# Designing a minibinder for a Brachyspira Se/S carrier-like protein

Our target is the putative Se/S carrier protein-like domain-containing protein from Brachyspira.

Here is its sequence: MTKSFCYLKTPRDLIKAEKILSDAGIEVIVRPAPEPIFGVCNMAIDIKDNDKVYIVSLLEAAGLVVLIKDSE

And here is the minibinder we start from: MSKVTLLKLVIIAVRNNEFLRAIRVIREIGKSDLTDFMIEQTRKARRTLKIIRSGKGGNLAELERRLRDASQIAIDMAEVLIAEQ

A model of the two together, with the target as the first chain:
Amino acid sequence: MTKSFCYLKTPRDLIKAEKILSDAGIEVIVRPAPEPIFGVCNMAIDIKDNDKVYIVSLLEAAGLVVLIKDSE
Amino acid sequence: MSKVTLLKLVIIAVRNNEFLRAIRVIREIGKSDLTDFMIEQTRKARRTLKIIRSGKGGNLAELERRLRDASQIAIDMAEVLIAEQ
């Protein structure tokens, strides 16, 4: 099981990220954060490991601060 | 009715699985990226509950998780908007 979660600082940043990824053709699922992390919102985006580097590059190019956590 | 009161009504409706009522209240709040996302999540919860009630779905535990997740996301977004007021 290889899941990663993408976190953003605020819920508004998360909504923006979801739209950017969806517009880029990446399947995204927003879910409640699996555990609380200080400094990020309580929602996360499920991402595939294969998309990790691409997702980070897209979101950082849009000016978003991204935290990636692996579930394993 | 105030925006905070409307948002609290959304939370109550979603907790009671009254998703069409929740959508109507969300629309009364006004259109934005956040309310559009709330509607999207509320519609997902409604579709998932519909499948559960039909008895035609596959994995009931997974469907119930999807219902809970979509409902919680809609509630969490309403709480964000309350905090911004």

Every structure and binding effect I describe is computed, and none has been measured.

## The surface around target N42 and P32

We begin with the binder mutation D76→Y, in helix 4, which is predicted to strengthen binding. The aspartate makes a hydrogen bond to target N42. The tyrosine hydrogen-bonds to that residue's backbone and also lies against target P11, N42 and M43. The likely advantage is that a large ring covers more surface while its hydroxyl still offers a polar partner. We keep Y76, and this design becomes the incumbent, the best so far, on which the next mutation is made.

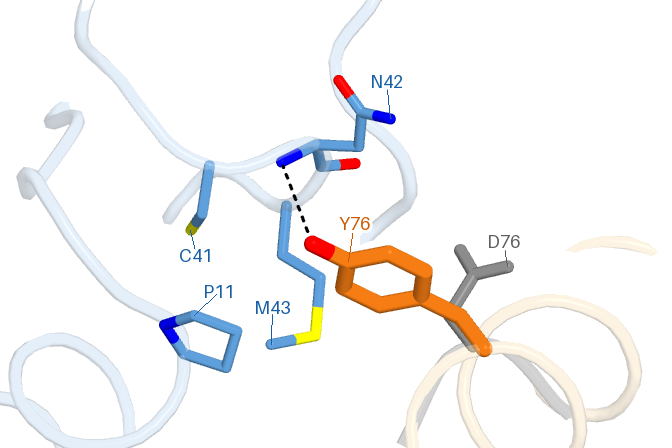
Binder D76→Y, with the old side chain in gray, the new one in orange, and target P11, C41, N42 and M43 in blue. Dashes in these pictures mark polar contacts in a single prediction; a bond that most other predictions lack is treated as absent in the text.

One turn back along the helix, I73→V leaves predicted affinity about the same. Both side chains touch target V30, R31, P32 and M43, so the extra carbon of isoleucine seems dispensable. A tie does not displace the incumbent, and I73 stays.

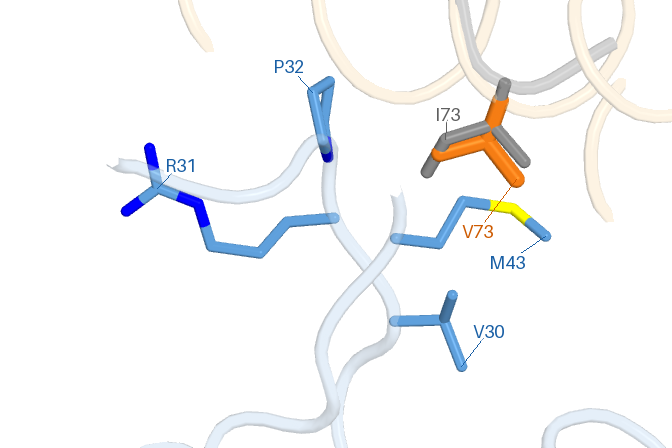
Binder I73→V beside target V30, R31, P32 and M43.

Now take D69→V, also in helix 4. Predicted affinity decreases sharply. In the incumbent, D69 forms a salt bridge with target R31 and rests against target P32. With valine, the binder cannot be placed reliably on the target, so we have no new contacts to read. Losing a charged partner for the arginine is a plausible cause, and we keep D69.

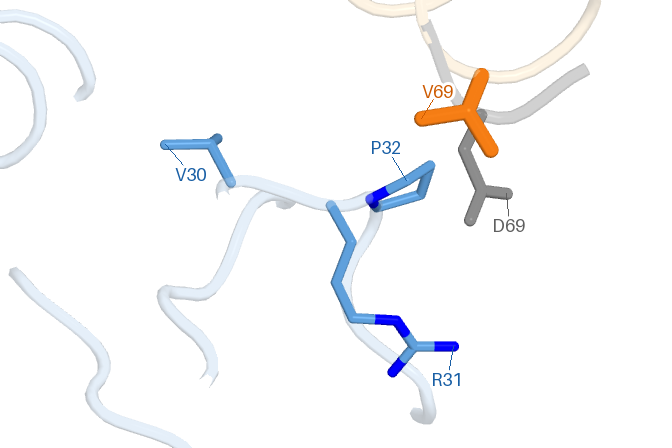
Binder D69→V with target V30, R31 and P32.

## Along the binder's helix 4

Near the binder's C-terminus, E84→Q makes little difference to predicted binding. The glutamate has a salt bridge to target R12, whereas the glutamine finds no lasting partner. Meanwhile, binder D33 switches its salt bridge from target K19 to R12, which may compensate. Binder L34 also loses touch with target I15, and binder Y76 with target P11. The incumbent stands.

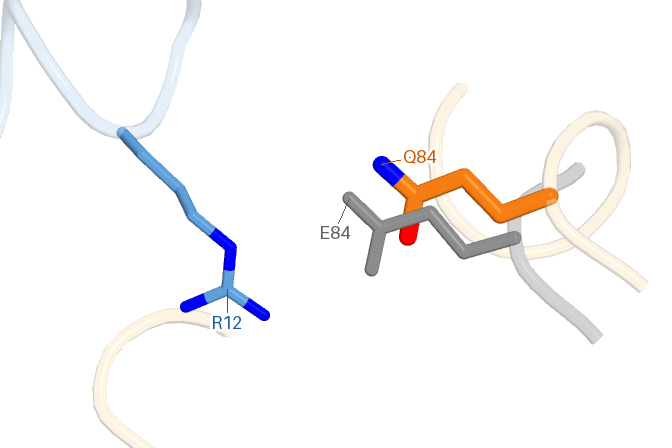
Binder E84→Q next to target R12.

The next design pairs M77→V with E84→D and is predicted to bind about as tightly as the incumbent. Methionine reaches target P11, I15 and M43, while the shorter valine reaches only M43. Aspartate preserves the salt bridge to target R12. We cannot separate the two effects, and neither mutation is carried forward.

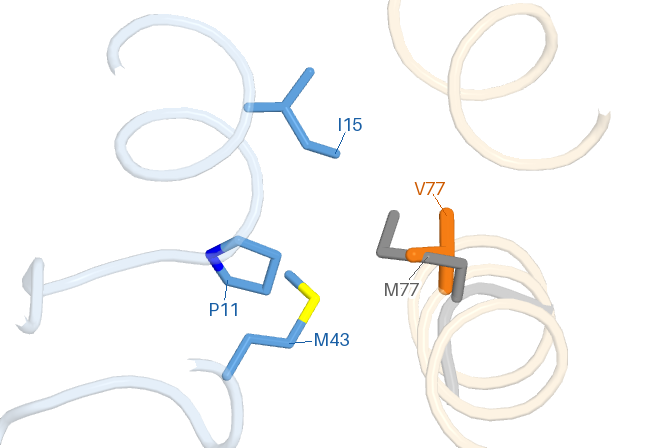
Binder M77→V with target P11, I15 and M43.

What about D69→N? It is predicted to weaken binding. Asparagine is close to aspartate in shape but has no charge, and it only grazes target R31 and P32. The salt bridge to R31 is gone, as is the one between binder D33 and target K19. With two neutral replacements faring poorly, we can infer that charge matters here, and D69 stays.

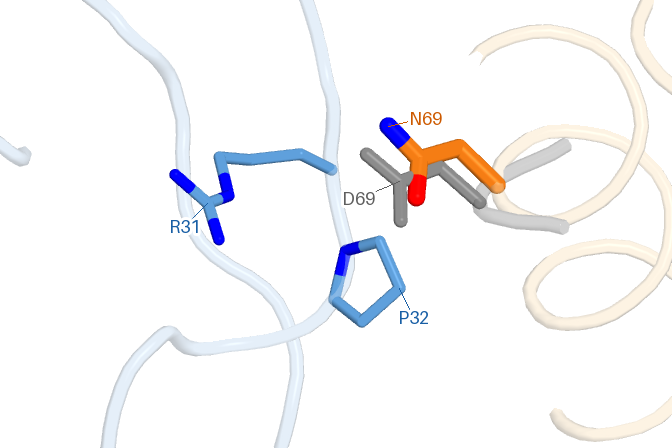
Binder D69→N beside target R31 and P32.

With Q72→L, predicted affinity holds steady. Glutamine and leucine both lean on target P32, and making that contact more hydrophobic brings no evident benefit. We retain Q72.

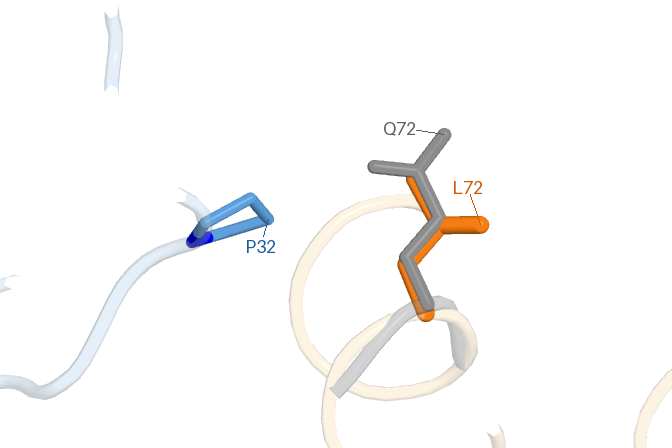
Binder Q72→L next to target P32.

Back at position 69, D69→E leaves predicted binding essentially unchanged. Glutamate keeps the salt bridge to target R31 and the contact with P32, and it also lies along the arginine. Compare that with valine and asparagine: in this setting, a negative charge appears to matter more than exact length. The incumbent keeps its aspartate.

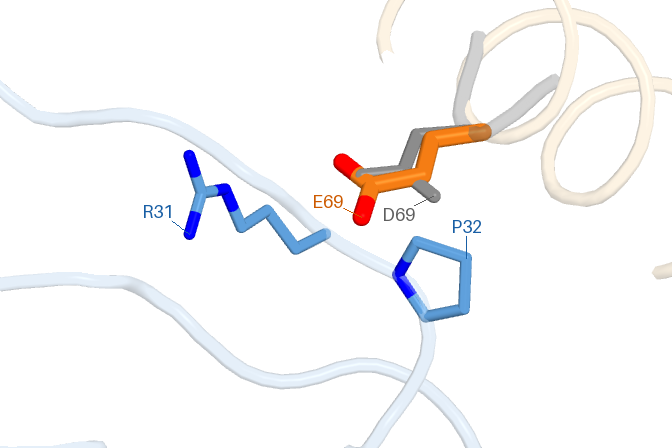
Binder D69→E with target R31 and P32.

## Around target M43 and I15, and out to R31

The design carrying Y76→H is predicted to bind more weakly. Histidine still meets target M43, but it gives up the tyrosine's contacts with P11 and N42, including the backbone hydrogen bond. The salt bridge from binder D33 to target K19 disappears too. The smaller ring probably cannot span this patch, so Y76 remains.

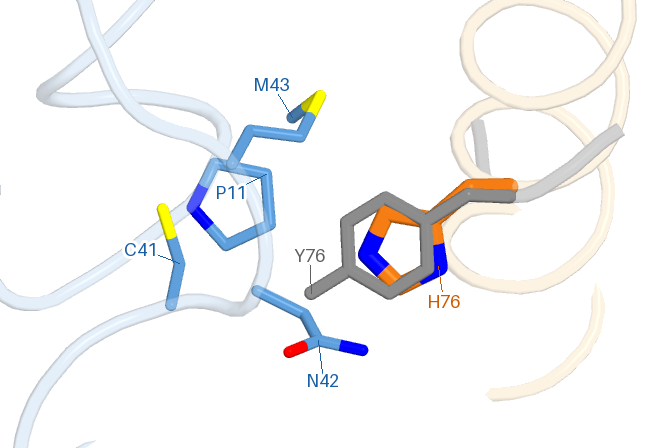
Binder Y76→H among target P11, C41, N42 and M43.

Let's cross to the binder's helix 3 for F37→W, where predicted affinity decreases. Phenylalanine sits against the hydrophobic target residues I15 and V30. Tryptophan keeps those, adds L14 and M43, and hydrogen-bonds to target E18, while binder E40 is no longer close to that like charge. All of this sounds favorable, so the new contacts do not explain the result. Binder M77 does lose target I15, which may mean that the bulky ring crowds its neighbor. We keep F37.

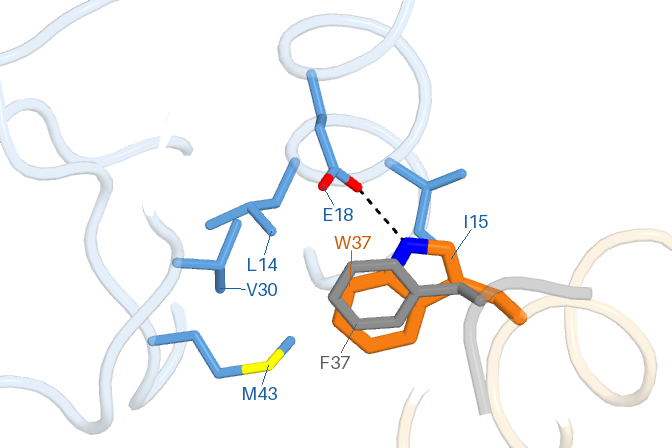
Binder F37→W with target L14, I15, E18, V30 and M43.

In helix 4, R65→Y has no appreciable effect on predicted affinity. The arginine sits near target R31, positive beside positive, and the tyrosine makes no consistent contact with the target. Any repulsion there is presumably mild, and R65 stays.

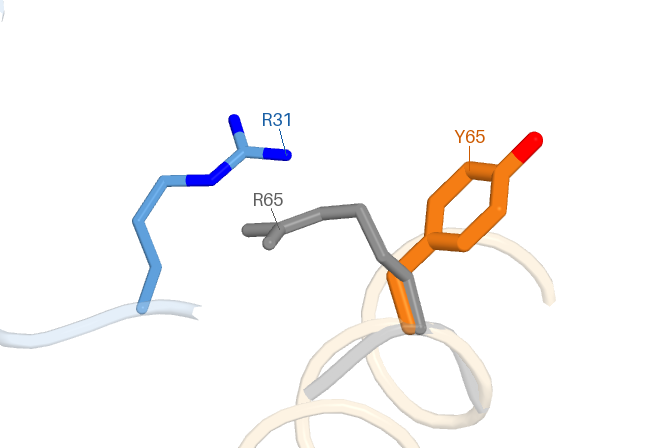
Binder R65→Y and target R31.

Next comes F37→L, which is predicted to weaken binding. Leucine holds on to target I15 but loses V30, and binder M77 loses its contact with target P11. A shorter, branched side chain seems to fill this hydrophobic site less well, so the incumbent is unchanged.

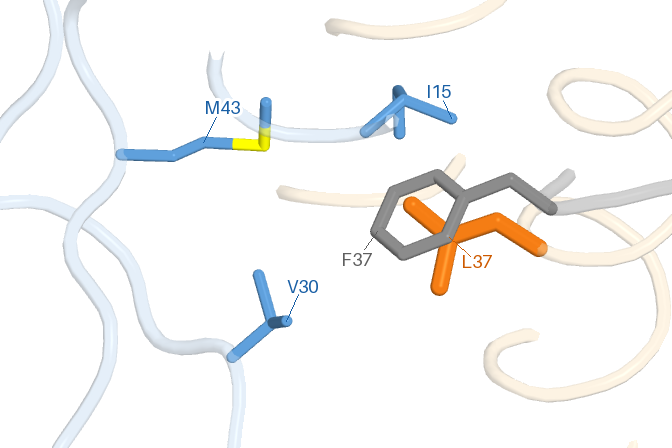
Binder F37→L beside target I15, V30 and M43.

## Facing the target helix that carries R12

Also in helix 3, L34→Q is predicted to bind about as well as the incumbent. Leucine rests against target R12 and I15, and glutamine merely brushes them. Binder M77 also loses its contacts with target I15 and M43. These losses seem to be tolerated, but we do not adopt the mutation.

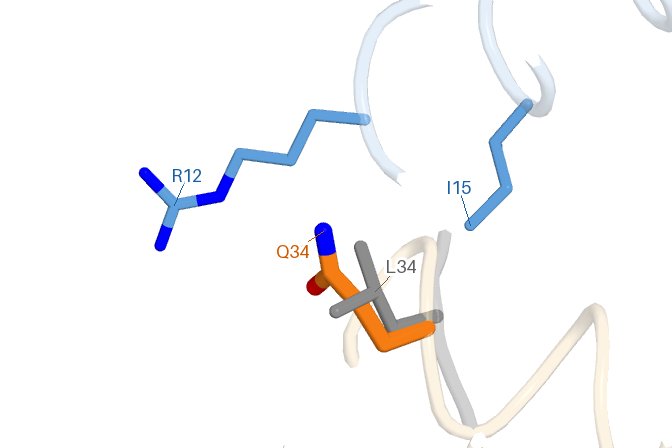
Binder L34→Q with target R12 and I15.

Put a ring there with L34→Y, and predicted affinity again stays level. Tyrosine touches target R12 and I15 just as leucine does. Extra bulk apparently adds nothing, and L34 stays.

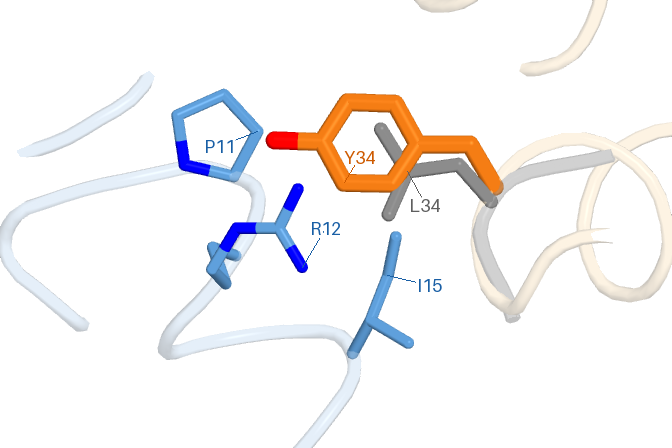
Binder L34→Y beside target P11, R12 and I15.

Next door, D33→S is predicted neither to strengthen nor to weaken binding noticeably. The salt bridge to target K19 gives way to a glancing contact with target I15. That suggests this bridge contributes little, and that its loss is not the main trouble with N69 or H76. The incumbent retains D33.

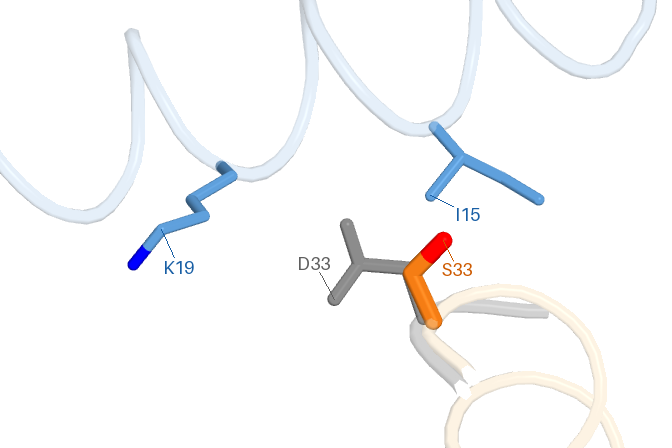
Binder D33→S with target I15 and K19.

With F37→M, predicted binding is much the same. Methionine keeps target I15 and trades V30 for E18, while binder M77 loses target P11. Notice that leucine suffers the same losses and fares worse, so those losses alone cannot explain its result. Perhaps the long, flexible methionine adapts to a space that leucine and tryptophan fit poorly. We stay with F37.

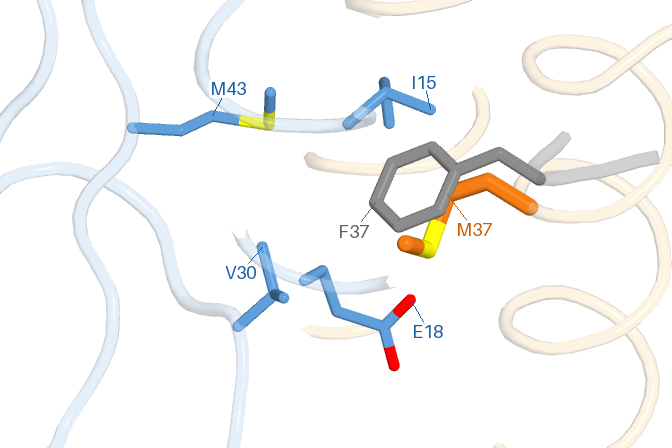
Binder F37→M among target I15, E18, V30 and M43.

The mutation L34→S leaves predicted affinity about where it is. Serine replaces the leucine's nonpolar contacts at target R12 and I15 with a hydrogen bond to R12, and binder M77 loses target M43. The gain and the losses may cancel, and the incumbent stands.

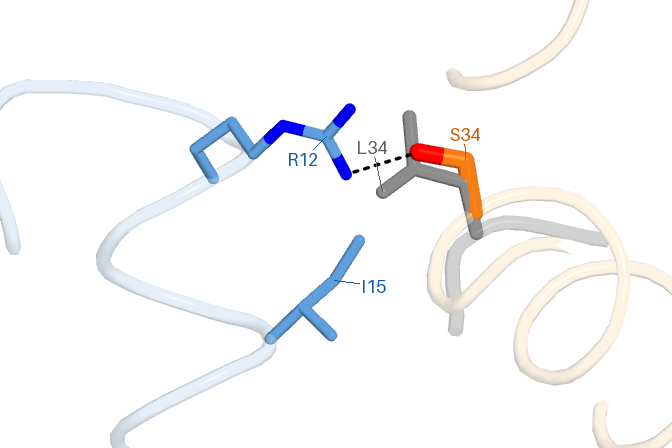
Binder L34→S next to target R12 and I15.

Now try L34→E. Predicted affinity increases. Glutamate gives up target I15 but still lies against R12, and it forms a salt bridge with that arginine. Elsewhere, binder F37 picks up target L14 and binder M77 loses target M43. Since glutamine, tyrosine and serine all tie with leucine, the negative charge is the likely reason, and glutamine is a telling comparison because it is nearly the same shape. The new incumbent carries E34 and Y76.

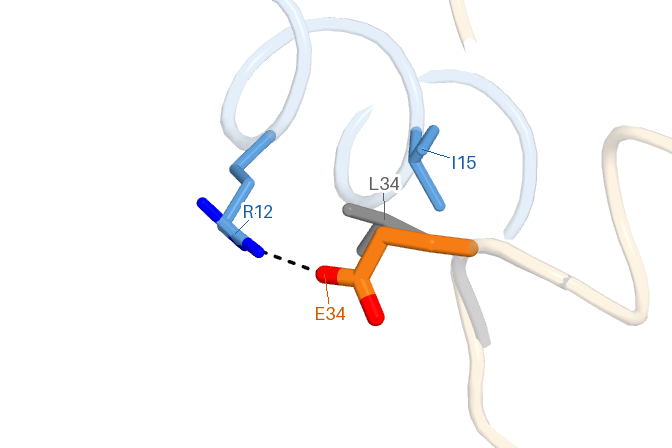
Binder L34→E with target R12 and I15.

On that incumbent we combine I73→V and V80→F, both in helix 4, and the design is predicted to bind far more tightly. V73 keeps the isoleucine's contacts with target V30, R31, P32 and M43. Where V80 touches only target P11, F80 covers both P11 and R12. Binder F37 loses target L14, and binder D69 loses its salt bridge to target R31.

An aromatic face suits a proline ring and the long side chain of arginine, and I73→V alone makes little difference on the earlier incumbent. That makes F80 an appealing explanation, but we never see it without V73, so the credit goes to the pair. Both mutations are kept.

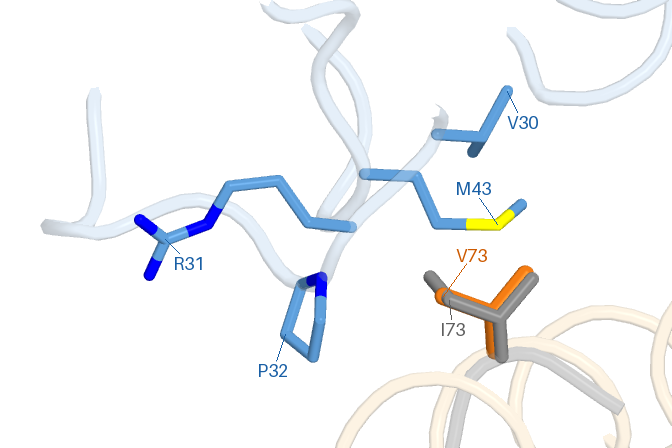
Binder I73→V with target V30, R31, P32 and M43.

## The interface as a whole

This last design is the best overall. It carries L34→E, I73→V, D76→Y and V80→F, its interface is modelled with confidence, and it is predicted to bind far more tightly than the starting design.

Here is its sequence: MSKVTLLKLVIIAVRNNEFLRAIRVIREIGKSDETDFMIEQTRKARRTLKIIRSGKGGNLAELERRLRDASQVAIYMAEFLIAEQ

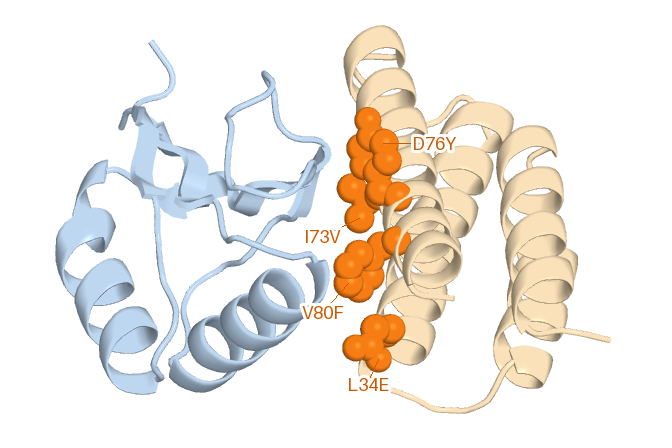
The whole final complex, with the target in pale blue, the binder in pale orange, and the side chains that differ from the start as orange spheres.

So what does this target want from a binder? The predictions favor a hydrophobic center that covers target P11, I15, V30, P32 and M43. Binder position 37 does best with phenylalanine or methionine, position 73 accepts isoleucine or valine, and binder M77 lies against target P11 and I15. They also favor large aromatics along helix 4: tyrosine at 76 over target N42 and M43, and phenylalanine at 80, in company with V73, over target P11 and R12.

Around that center, the predictions favor acidic side chains near the target's arginines. Glutamate at binder position 34 pairs with target R12, as does binder E84, whose charge seems more expendable. Position 69, near target R31 and P32, prefers aspartate or glutamate, although its salt bridge is absent from the final model and may not be the whole reason. Binder positions 33, 65 and 72 are indifferent to the replacements tried.

What the predictions tell us to avoid is valine or asparagine at 69, the smaller histidine or aspartate at 76, and leucine or tryptophan at 37, even though tryptophan touches more of the target.